# Mutating a minibinder against a Schistosoma PCI domain-containing protein

Target, a PCI domain-containing protein from Schistosoma: MKLSLEHVKEKWRSNTDYHWVCEQFKSIRQDLTVQGIEDDFAVSVYEAHADVALEAGDFEEFHQCQSQLLRLHKEGLGVSRLLEFTAYRLLYYIFTLDILGKLIALRKLLYYPTGA

Starting minibinder: MKKAEKLKKMMLSMIERASEDVKKRLVRFLKIIKEKFKDKFSKHNKKKLKLMDILIEILENNDVEAYKEINFKEVFSDDVIEELIEILEVVKN

Computed backbone of the complex, before any changes:
Amino acid sequence: MKLSLEHVKEKWRSNTDYHWVCEQFKSIRQDLTVQGIEDDFAVSVYEAHADVALEAGDFEEFHQCQSQLLRLHKEGLGVSRLLEFTAYRLLYYIFTLDILGKLIALRKLLYYPTGA
Amino acid sequence: MKKAEKLKKMMLSMIERASEDVKKRLVRFLKIIKEKFKDKFSKHNKKKLKLMDILIEILENNDVEAYKEINFKEVFSDDVIEELIEILEVVKN
């Protein structure tokens, strides 16, 4: 599985078709779910997929990766890029939604897990 | 007023701490959001669009002078500004 992740990342860097790359990431993510893997490797898979989706302009897939990363962040994983991914969520809320209730909900989520 | 200035200082501190790769990804994200929701930008949302363009300029070109044009009170209510500050306080720590 680690070799598959690096292979897909290499294919993206060599300008392979986005649809193919996205499908490979989805396959790796499905394997994580089936095997119950929720560790720093799972974080790296979702981060890599999110980065690729962002470069390709695929907001919907980026958003789904964000949702999975949020769960892992609440478990104390992936702290190195936590600030960056929180920034994406904040910017989304403040520019696209009518937003006070969503900001309050986000604050509560961040407050509970990061203080422990 | 003081809350809006506090938010600006916190935002600039975060931008100064961000790597060039993070800034590049943030710019890409803002441009995607801008395009995806362009039909929702009405006359009222024009100020949000201006703020978004200022943030892109700061991140993309490291143009700290552009932050002087930021006016959060023209874009967000005091309640929204206060919640943004609280979120950034939690994340910074």

All structures and outcomes here are computed predictions, and none has been checked by experiment.

## Binder helix 2 and its neighboring helices

The first candidate was R25M+E83Y. Binder R25 formed salt bridges with target D51 and E84, while binder E83 paired with target R107 and lay against L100, L103 and I104. The prediction was impaired binding, so the starting design remained the parent. The binder moved, and the new side chains made only nonpolar contacts, probably too little to replace the lost charge pairs.

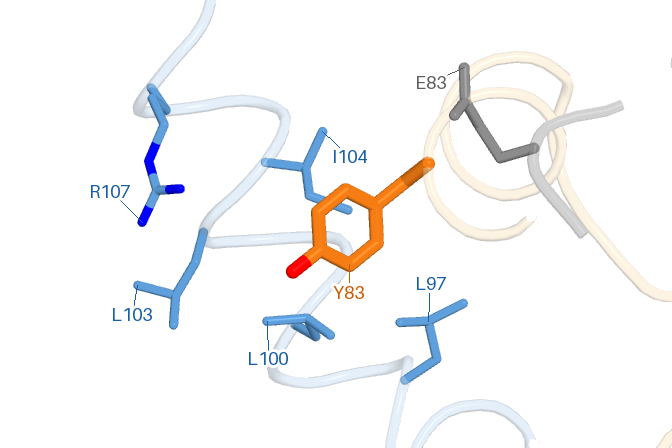
E83Y, with the old side chain gray, the new one orange, and target L97, L100, L103, I104 and R107 blue. Each close-up shows one of several predicted models, with close polar atoms joined by dashes; the text follows the consensus of the predictions, so the two can differ.

In F29I+K48W, binder F29 had filled a hydrophobic patch of target L54, F59, F62, Y88, L91 and Y92. Binder K48 had touched target F95 and hydrogen-bonded to the I94 backbone. Binding was expected to decrease sharply relative to the parent. In an altered pose, isoleucine reached only target L54 and Y88, and tryptophan lacked the backbone bond. Either loss could have mattered.

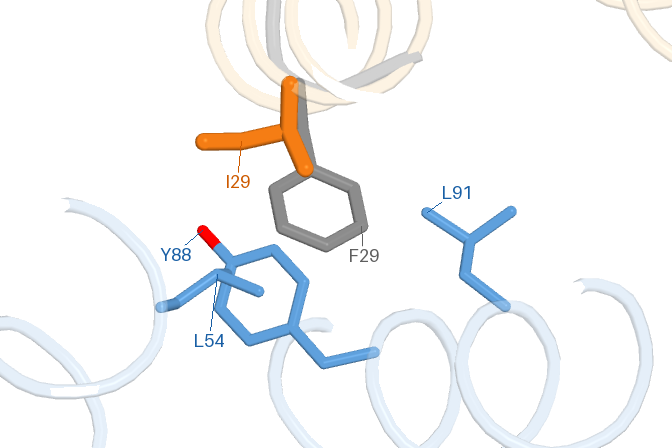
F29I near target L54, Y88 and L91, with the old binder overlaid on the new pose.

R28W+F29L changed the same phenylalanine along with binder R28, which hydrogen-bonded to the backbone of target L54 and E55. With these mutations, the binder was predicted to bind worse. Tryptophan rested on both residues without those bonds, and leucine missed target F59 and Y92. Nonpolar bulk may have been a poor substitute for the arginine's hydrogen bonds.

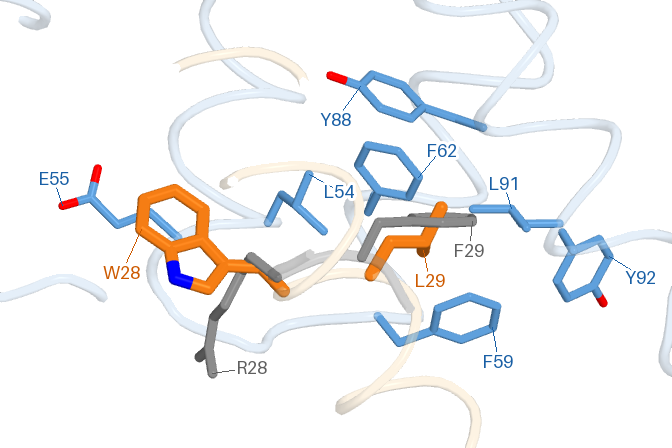
R28W+F29L among target L54, E55, F59, F62, Y88, L91 and Y92.

F29H+E83D again altered binder F29 in the hydrophobic patch, this time with E83, the partner of target R107. Relative to the parent, it was predicted to bind better, and it became the new parent. Histidine touched only target L54 and Y88. The shorter aspartate kept the R107 salt bridge and added hydrogen bonds to target Y93 and Y111. These may have outweighed the reduced coverage at 29, although neither mutation was tried alone.

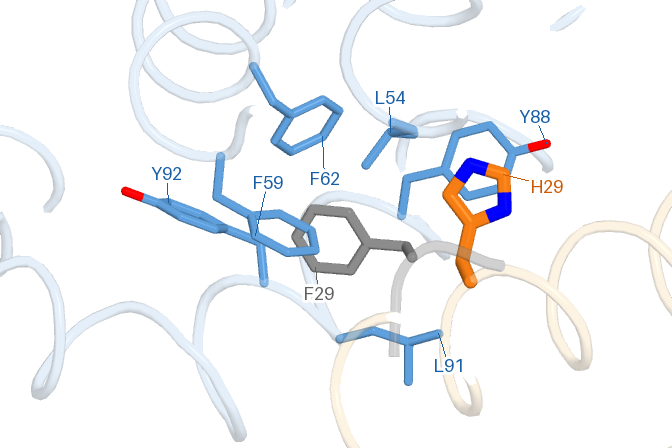
F29H beside target L54, F59, F62, Y88, L91 and Y92.

Next came K36Q+L84Q. Binder K36 touched target F59 and hydrogen-bonded to the G57 backbone, while binder L84 nestled against target L90, Y93 and I94. Modelling indicated greatly impaired binding. The binder repositioned, losing the G57 bond and the contact between position 84 and target I94. A polar amide plausibly suited that greasy surface less well than leucine.

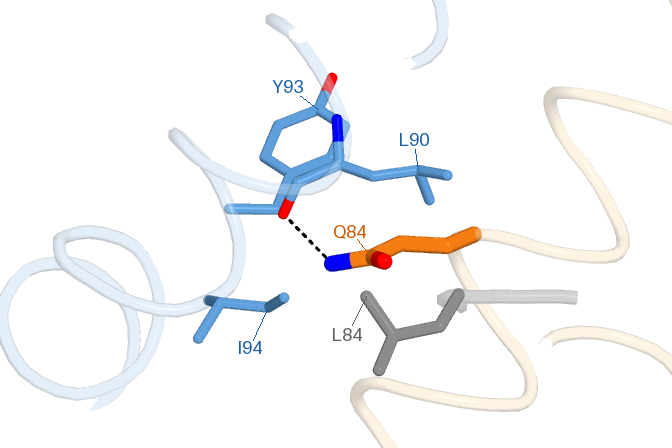
L84Q with target L90, Y93 and I94.

R25E+I32A replaced binder R25, then bonded to target E84 and Y88, and binder I32, which leaned on target E55 and F59. A large decrease in binding was expected. Glutamate only grazed Y88, and alanine made no lasting contact. Reversing the charge near acidic E84 probably hurt, as may shortening the side chain beside F59.

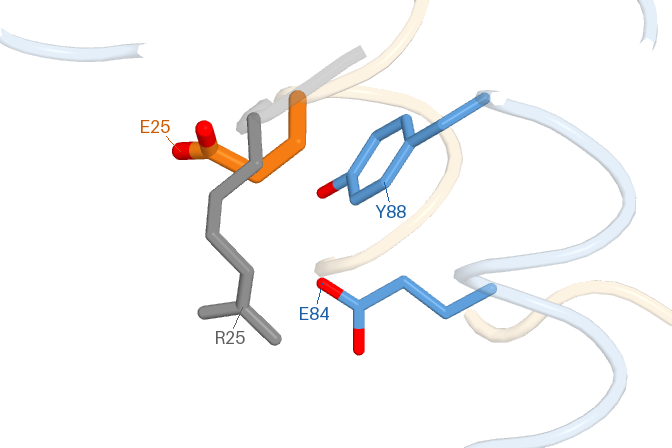
R25E near target E84 and Y88.

## Around target F95 and the flanks of the site

In L51R+E86A, binder L51 had rested on target F95, and binder E86 had paired with target K74 while touching L110 and Y111. The candidate was predicted to bind much worse. Arginine found no stable partner, and alanine retained only Y111. Binder F41 also left target F95, and binder K48 lost its backbone bond, suggesting a disturbance beyond the mutated positions.

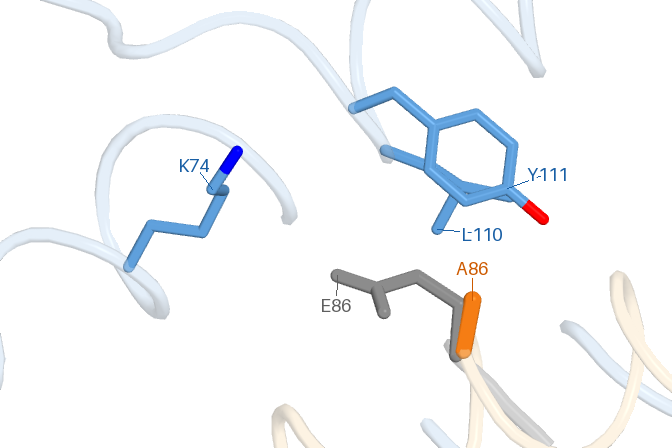
E86A with target K74, L110 and Y111.

L30F+L55K changed two more binder leucines touching target F95, with L30 also reaching target L91. Relative to the parent, its computed binding was far weaker. Phenylalanine met target Y88 and L91, lysine just brushed I94, and neither held F95. That aromatic ring seemed to need a close-fitting nonpolar surround.

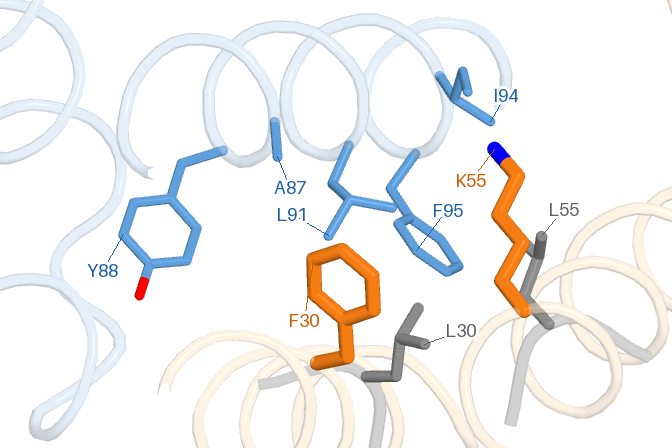
L30F+L55K beside target A87, Y88, L91, I94 and F95.

V22K+D83W replaced binder V22, which touched target E84, and binder D83, bonded to target Y93, R107 and Y111. The model predicted severely impaired binding. Lysine made no steady contact despite the nearby acid. Tryptophan spread over target L90, L106, R107 and L110 without the polar bonds, and binder helix 1 lost contacts, perhaps because the bulky ring changed the fit.

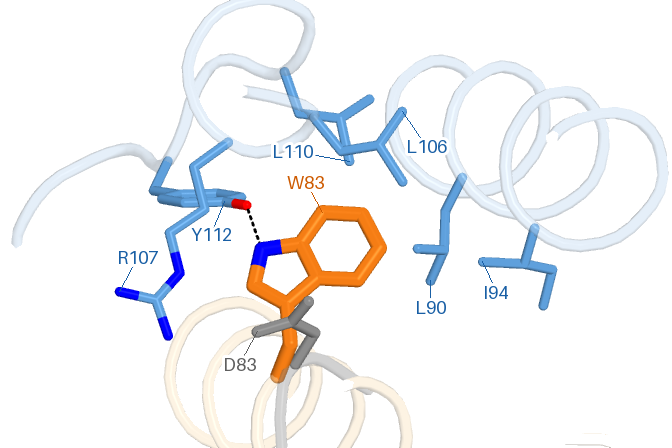
D83W near target L90, I94, L106, R107, L110 and Y112, with the old binder overlaid on the new pose.

L51Y+M52L altered adjacent binder residues that both lay against target F95. Binding was expected to fall steeply. Leucine at 52 kept that contact, but tyrosine merely skimmed target I94, and binder L30 and L55 lost F95 too. The larger ring may have disrupted the whole cluster.

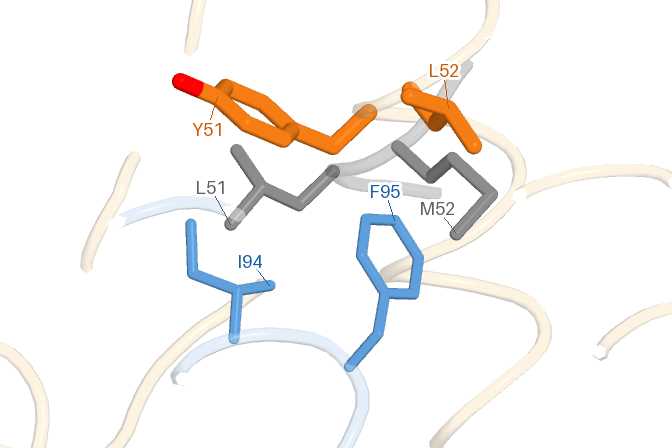
L51Y+M52L next to target I94 and F95.

## Along binder helices 2, 3 and 5

In I33P+I87L, binder I33 had spanned target F59 and T96, while binder I87 had touched target R89, L90, Y93 and L110. The binder was predicted to bind far worse. Proline kept only F59, and leucine only R89 and Y93. Proline lacks the backbone hydrogen a helix needs, so it may also have distorted helix 2.

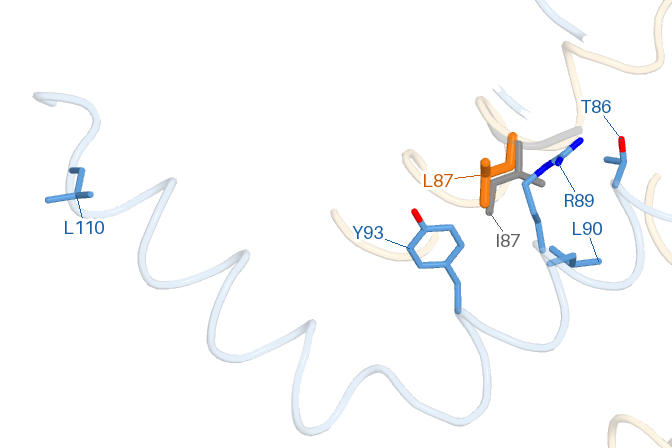
I87L among target T86, R89, L90, Y93 and L110.

K48M+L84I changed binder K48, which now paired with target D98 besides contacting I94 and F95, and binder L84, on target L90, Y93 and I94. This candidate was expected to bind much worse than the parent. Methionine touched I94 but could supply neither the salt bridge nor the hydrogen bond. Isoleucine lost I94, hinting that shape mattered at 84 as well as hydrophobicity.

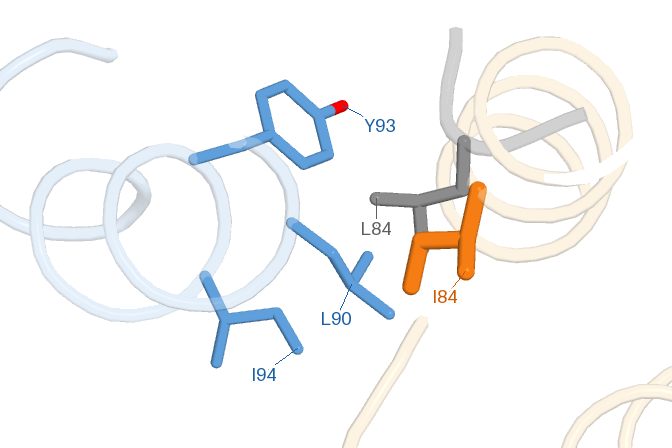
L84I with target L90, Y93 and I94.

V22N+I33V revisited binder V22, beside target E84, and binder I33, between target F59 and T96. The prediction was strongly impaired binding. Asparagine gained a hydrogen bond to the target S80 backbone, but the binder settled differently and valine met target L54 and F59 without reaching T96. Binder L30 and F37 lost target F95 and T96 respectively, which probably outweighed the new bond.

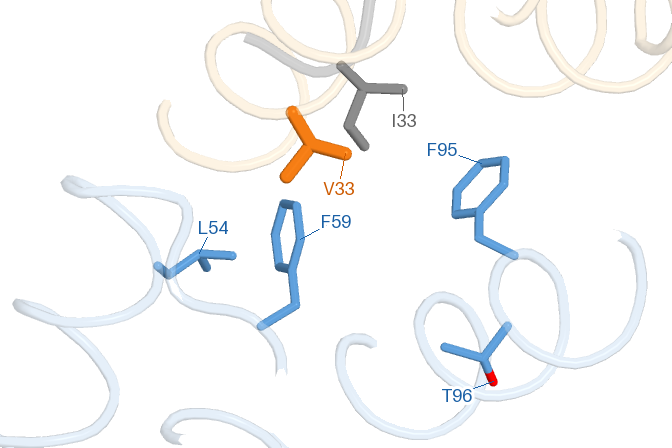
I33V near target L54, F59, F95 and T96.

K48L+I87Q removed binder K48's bonds to target I94 and D98, and replaced binder I87 on the surface around target L90 and Y93. Binding was expected to decrease greatly. The model could not place the binder reliably, so there were no new contacts to explain the result.

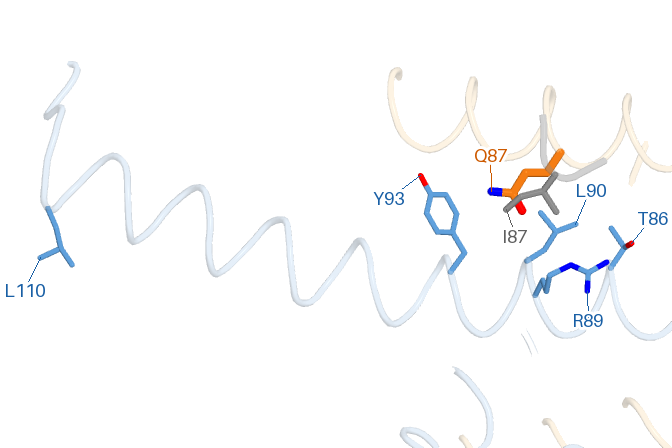
I87Q with target T86, R89, L90, Y93 and L110.

I33A+D83I shortened binder I33, on target F59 and T96, and replaced binder D83, bonded to target Y93, R107 and Y111. With this pair, the binder was predicted to bind worse. Alanine touched target F59 and F95, while isoleucine met only L97. Both had left former partners, and the nonpolar contacts gained apparently did not compensate.

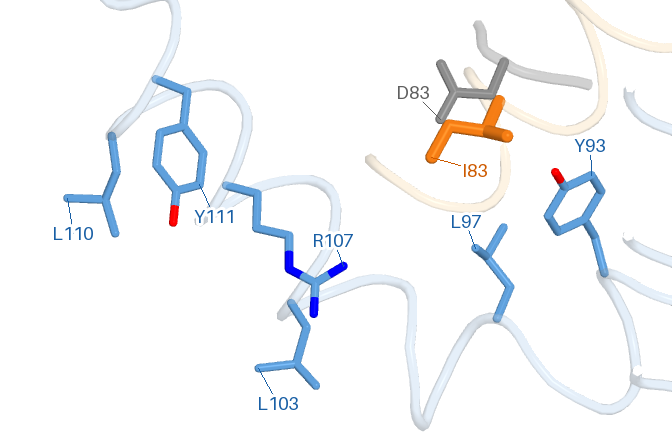
D83I near target Y93, L97, L103, R107, L110 and Y111.

H29M+D83K changed binder H29, which touched target L54 and Y88, together with the same aspartate. Relative to the parent, it was predicted to bind better, and both mutations were kept. Methionine reached target F59, F62, Y88, L91 and Y92, its flexible nonpolar chain plausibly filling the patch better than histidine. Lysine simply lay against target Y93, so the aspartate's bonds were dispensable in this combination. The separate contributions remained unknown.

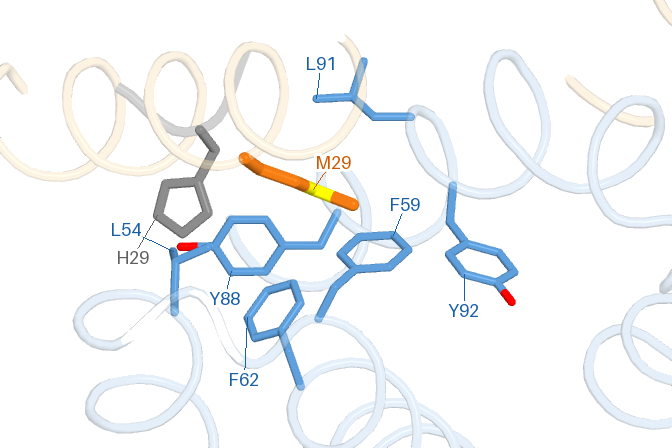
H29M among target L54, F59, F62, Y88, L91 and Y92.

## The whole interface

The best design carried F29M+E83K relative to the start. It was predicted to bind far better than the starting design, with a confidently modelled interface.

Final minibinder: MKKAEKLKKMMLSMIERASEDVKKRLVRMLKIIKEKFKDKFSKHNKKKLKLMDILIEILENNDVEAYKEINFKEVFSDDVIEKLIEILEVVKN

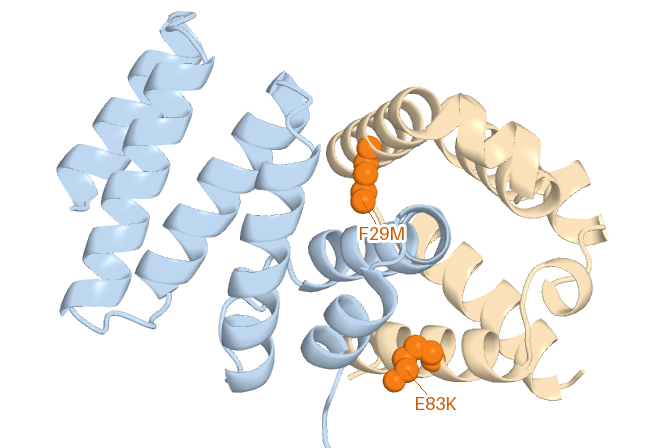
The final complex, with the target pale blue, the binder pale orange, and side chains that differ from the start as orange spheres.

## What the target wants from a binder

Because mutations came in pairs, the preferences at individual positions were inferences. The predictions favored close nonpolar coverage of the target's aromatic surfaces. Binder M29 filled the patch of target F59, F62, Y88, L91 and Y92, with binder I32 and I33 also covering F59. Binder L30, L51, M52 and L55 surrounded target F95, while binder L84 and I87 covered target L90 and Y93.

Around this core, the predictions favored retaining basic side chains: binder R25 for target E84 and Y88, binder R28 for the target backbone at L54 and E55, and binder K48 for target D98 and the I94 backbone. At binder position 83, aspartate and lysine each appeared in an improved candidate, whereas tyrosine, tryptophan and isoleucine did not.

The predictions argued against charges or larger rings in the cluster around target F95. They also disfavored an acid at binder 25, uncharged residues at 48, proline or shorter side chains at 33, and glutamine or even a swap between leucine and isoleucine at 84 and 87.